# Designing an antibody Fv against a Vibrio helix-turn-helix regulator

The target was a helix-turn-helix transcriptional regulator from Vibrio parahaemolyticus, possibly one domain of it: MELSKPTKLLATGKVLELLGVSRSSLDKLGQDGKFPKPLRVVKNRNSWPDSEVRMMILVFSSDASDDVIKSKVKEIEEARKGLI

The starting Fv, with its heavy (HC) and light (LC) chains each numbered sequentially, was: VH: EVQLQQSGAEIVRSGASVKLSCAASGFTITLYLMHWVKQRPEQGLEWIGWIFAGEDVTAYAPKFQGKATMTADTSSNTAYLQLSRLTSEDTAVYFCNGNGNLPSGGLKNYWGQGTTLTVSS VL: DVLMTQTPLSLPVSLGDQASISCRSSQSLLDSDGNNLLEWYLQKPGQSPKLLIYKASNRFSGVPDRFSGSGSGTDFTLKISRVEAEDLGVYYCFQKFSDNLTFGGGTKLEIK

All structures and binding outcomes described here were computed, and none was measured.

## The third loops of both chains

Round 1 made HC S104G in CDR-H3, which came out ahead in the prediction. The serine had rested against target V21 and hydrogen-bonded to the backbone of target G20. Glycine replaced those contacts with a backbone-to-backbone hydrogen bond to target L19. Having no side chain probably let the loop approach in a way that suited this bond. The variant became the current lead.

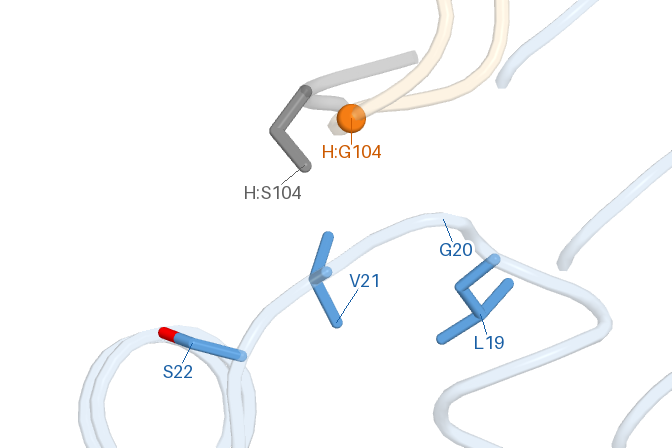
HC S104G beside target L19, G20, V21 and S22, with the old side chain in gray, the new residue in orange and the target in blue. The close-ups each come from a single predicted structure, whose polar contacts are dashed; the description keeps to bonds found in a majority of the models.

In round 2, LC D99S in CDR-L3 was expected to give a much stronger binder, and it was carried forward. Neither residue had a lasting contact with the target. Elsewhere, HC E55 settled against target S51 and gave up hydrogen bonding to target S4, while HC V57 left target M1. These shifts did not readily explain so large a gain. One possibility was that less negative charge suited a light chain facing the acidic target residues D63, D66 and D67.

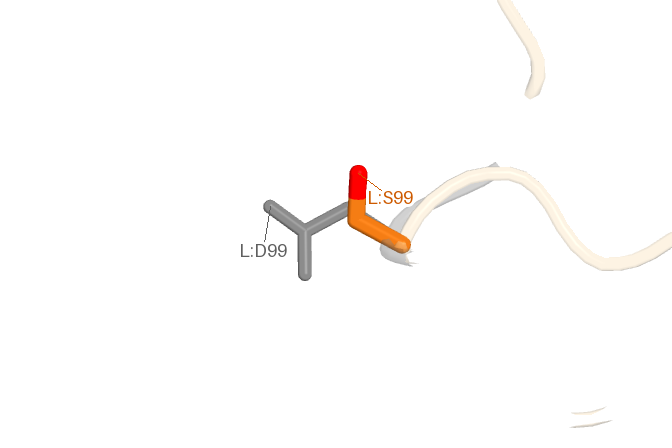
LC D99S, with no target residue near enough to draw.

Round 3 tried the reversion HC G104S, which fell behind the current lead in the prediction. Serine touched target G20, and HC P103 gained contact with target V21, but the backbone bond to target L19 disappeared. This supported the idea that the bond accounted for glycine's advantage.

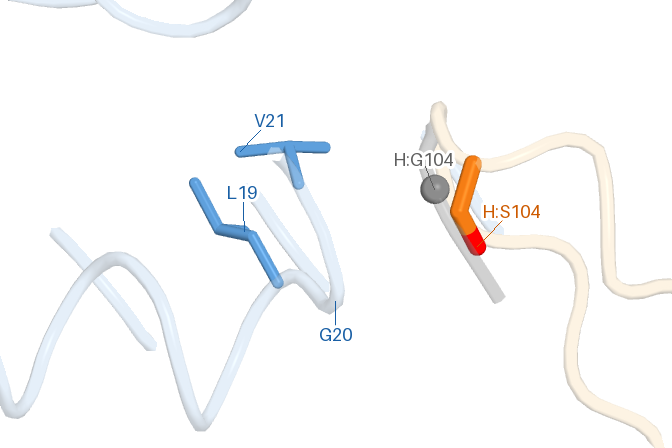
HC G104S with target L19, G20 and V21.

HC G104L, in round 4, was expected to hurt as well. Leucine reached target S25 but also lost the bond to target L19. The added packing apparently could not make up for it, so glycine stayed.

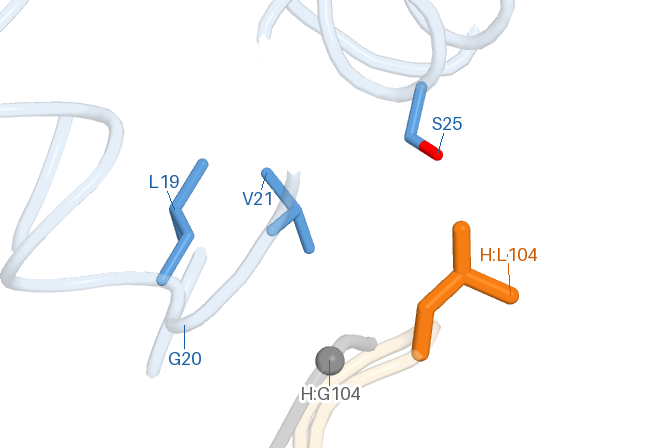
HC G104L with target L19, G20, V21 and S25.

Round 5 tested HC N101L, and the variant was expected to be a far weaker binder. The asparagine had hydrogen-bonded to target D63 through its side chain and to target S61 through its backbone. The leucine variant could not be placed reliably on the target, so its contacts were unknown. A likely cause was that leucine offered the carboxylate of target D63 no hydrogen-bond donor. Asparagine was retained.

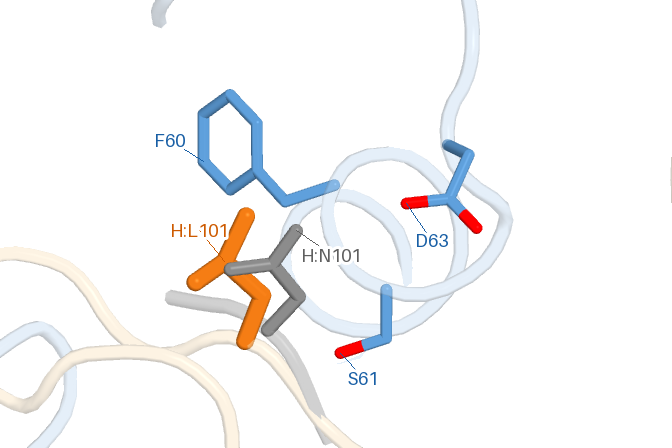
HC N101L laid onto the earlier design's pose, with target F60, S61 and D63.

## CDR-L1 near target S65

Round 6 lengthened an acidic side chain with LC D31E, which came out behind in the prediction and was dropped. Aspartate had only grazed target D63 and S65, whereas glutamate lay against S65. The longer reach may have pushed negative charge toward the target's acidic patch, outweighing the added contact.

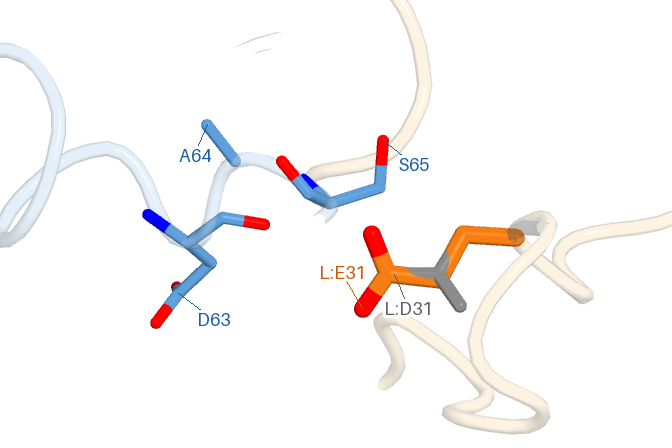
LC D31E with target D63, A64 and S65.

## Around CDR-H3 and CDR-H2

In round 7, HC G100R was expected to help, and the variant became the current lead. Glycine had made only faint contact with target S61, while arginine hydrogen-bonded to the backbone of target L18. Its long side chain and donor-rich tip were well suited to reaching a backbone carbonyl.

The rest of CDR-H3 adjusted too. HC N101 gained a hydrogen bond to the backbone of target F60 and packing against target S61, and HC P103 met target V21. Meanwhile, HC L102 left target I57, and HC G104 lost its bond to target L19. The benefit could therefore have come from the loop's overall fit as much as from the arginine's own bond.

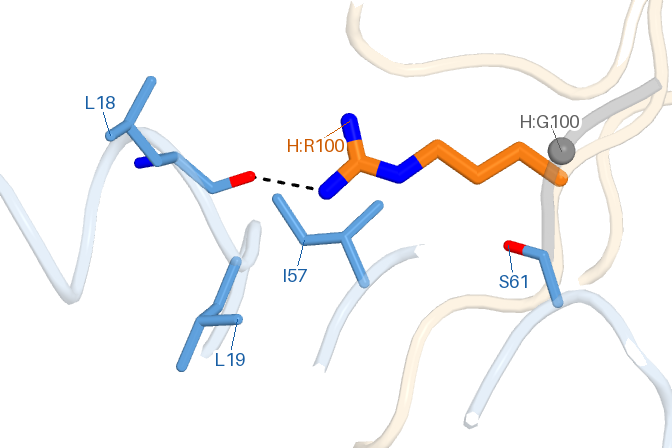
HC G100R with target L18, L19, I57 and S61.

Round 8 made HC D56G in CDR-H2, leaving the prediction about level. Neither residue engaged the target consistently, and the substitution was not kept. Removing an acid was evidently not a general route to the gain seen at LC position 99.

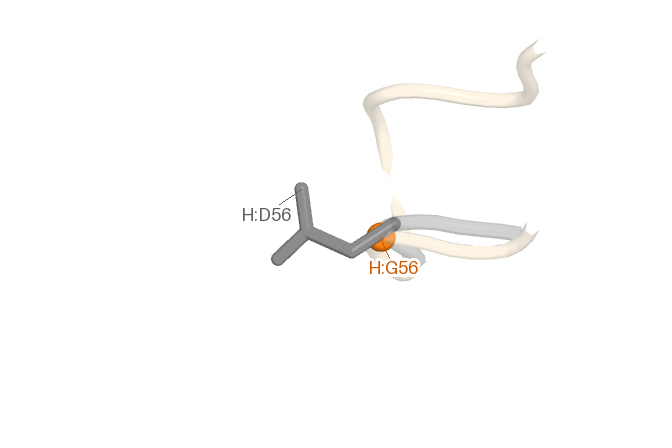
HC D56G, with no target residue within drawing distance.

HC K108L, in round 9, was expected to make little difference. This CDR-H3 position had no persistent target contact as either lysine or leucine, which probably explained its tolerance. The current lead kept lysine.

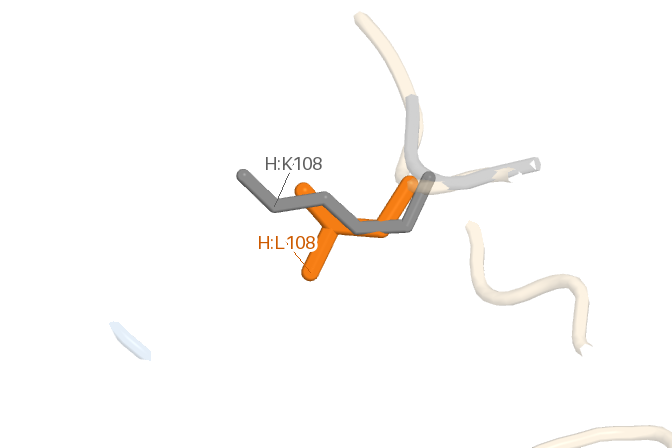
HC K108L, with no target residue close enough to show.

Round 10 repeated HC G104S, now alongside HC R100, and it came out roughly even in the prediction. Both glycine and serine merely brushed target V21. The backbone bond to target L19 had already gone in round 7, so serine presumably no longer had anything to disrupt. Glycine stayed, but its value had proved to depend on the surrounding loop.

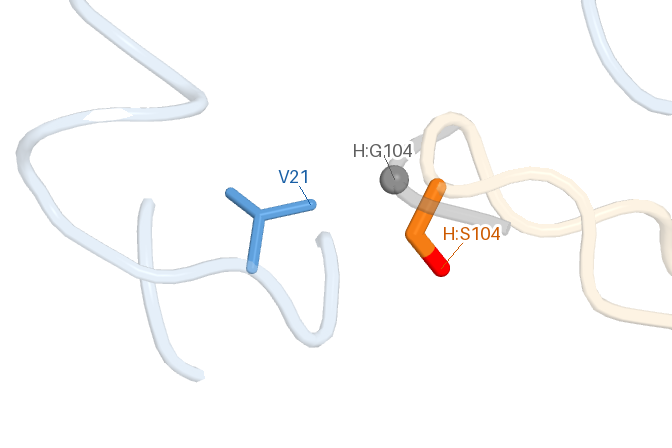
HC G104S next to target V21.

In round 11, HC W50Q in CDR-H2 was expected to bind about as well as the current lead, and it was not adopted. Tryptophan had leaned on target L58, while glutamine found no regular partner. HC L33 also lost contact with target S61, and the hydrogen bonds from HC R100 to target L18 and from HC N101 to target F60 disappeared.

The contacts did not explain why these losses cost so little, although HC F52 and V57 still covered target L58. The result also cautioned against crediting round 7 to those hydrogen bonds alone.

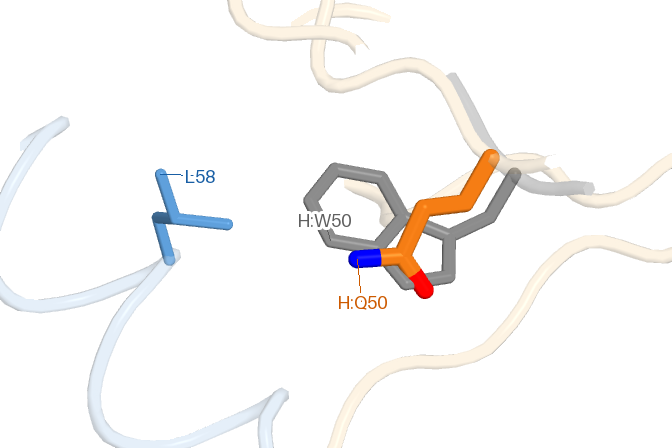
HC W50Q next to target L58.

## The surface around target S61 and D63

Round 12 introduced LC L37E in CDR-L1, which came out far behind in the prediction. Leucine had sat against target D63. Glutamate kept that contact but put one negative charge beside another, and HC P103 lost its contact with target L29. Repulsion was the likeliest explanation, and leucine stayed.

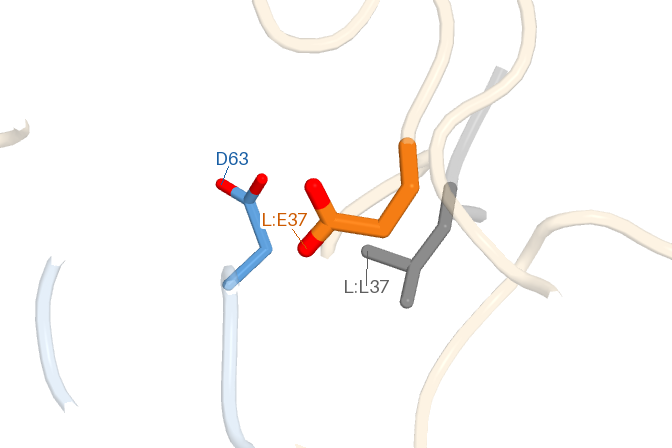
LC L37E next to target D63.

With HC L33R in CDR-H1, round 13 gave what was expected to be a weaker binder. Leucine had simply rested on target S61. Arginine lay along target S61 and S62 and hydrogen-bonded to S61 and the backbone of target L58, while LC K55 gained contact with target D63.

However, HC N101 lost its hydrogen bonds to target F60 and S61, and HC F52 came away from target R54. The larger side chain seemed to make its contacts at the expense of more useful ones nearby, and it was not kept.

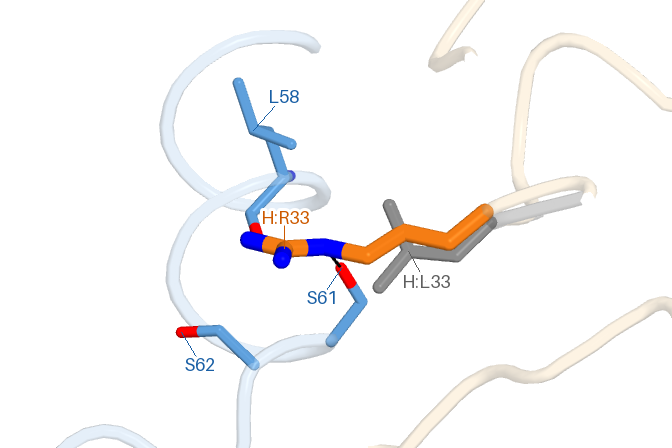
HC L33R with target L58, S61 and S62.

Round 14 tried LC L37D, which was expected to hurt badly and was discarded. Aspartate lost leucine's packing against target D63 yet still placed a negative charge near it. A new salt bridge from LC K55 to target D63 did not rescue the variant. Since both acids fared poorly, with or without packing, charge looked more important here than length.

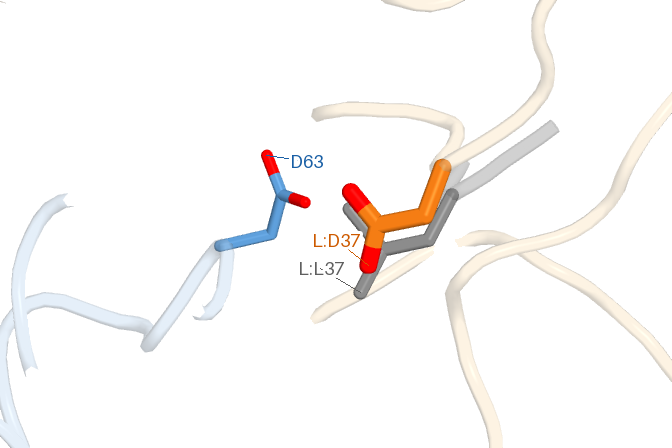
LC L37D next to target D63.

In round 15, HC N101R came out about level in the prediction, so asparagine remained. Arginine preserved the backbone hydrogen bond to target S61 and replaced the hydrogen bond to target D63 with a salt bridge. It lacked asparagine's contacts with target F60 and packing on target S61, and LC L37 lost contact with target D63. The salt bridge may have offset those losses. Together with round 5, this suggested that the position needed a donor for target D63.

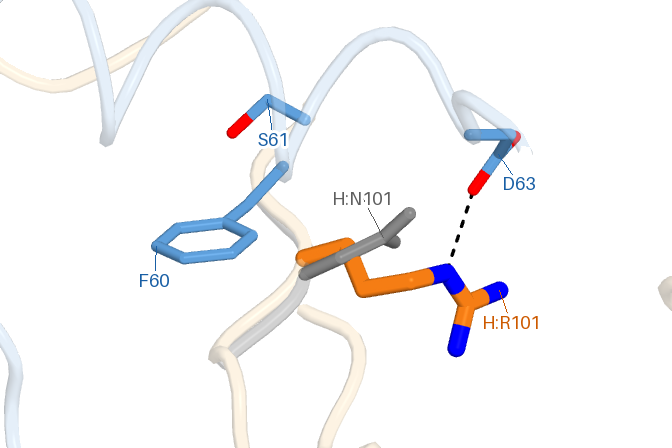
HC N101R with target F60, S61 and D63.

## The interface as a whole

The best design was the one from round 7, carrying HC G100R, HC S104G and LC D99S. It was expected to be a much stronger binder than the starting Fv, and its interface was predicted with confidence.

Its sequence was: VH: EVQLQQSGAEIVRSGASVKLSCAASGFTITLYLMHWVKQRPEQGLEWIGWIFAGEDVTAYAPKFQGKATMTADTSSNTAYLQLSRLTSEDTAVYFCNGNRNLPGGGLKNYWGQGTTLTVSS VL: DVLMTQTPLSLPVSLGDQASISCRSSQSLLDSDGNNLLEWYLQKPGQSPKLLIYKASNRFSGVPDRFSGSGSGTDFTLKISRVEAEDLGVYYCFQKFSSNLTFGGGTKLEIK

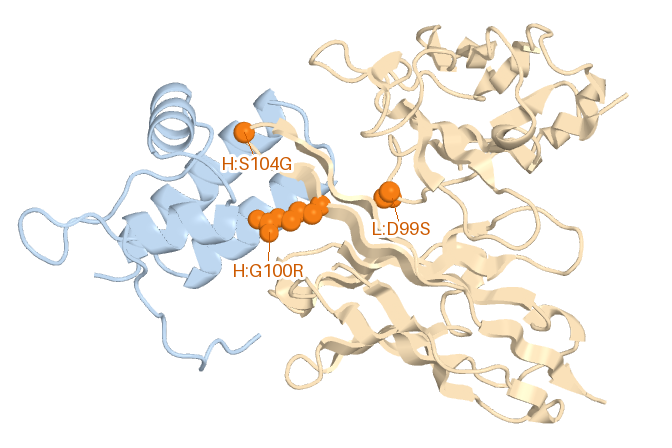
The whole final complex, with the target in pale blue, the binder in pale orange, and HC G100R, HC S104G and LC D99S as orange spheres.

Above all, the predictions favored a binder that accommodated target D63. That meant a hydrogen-bond donor at HC 101, either asparagine or arginine, and an uncharged leucine at LC 37, with LC K96 supplying a salt bridge. They also favored serine over aspartate at LC 99 and arginine over glycine at HC 100. Glycine was preferred at HC 104 while its backbone could bond to target L19, though serine did about as well once HC R100 was present.

The modelled hydrophobic contacts included HC P103 against target V21, L29 and F60, HC F52 against target I57 and L58, and HC L31 against target L18. HC E55 added a salt bridge to target R54. These positions, like LC K96, were never varied, so their importance was inferred from the structures alone. HC 50, 56 and 108 each tolerated the substitution tried.

The predictions disfavored an acid at LC 37, a longer acid at LC 31, leucine at HC 101 or 104, and arginine at HC 33. They favored preserving the polar contacts around target S61 and D63 over adding contacts that disturbed them.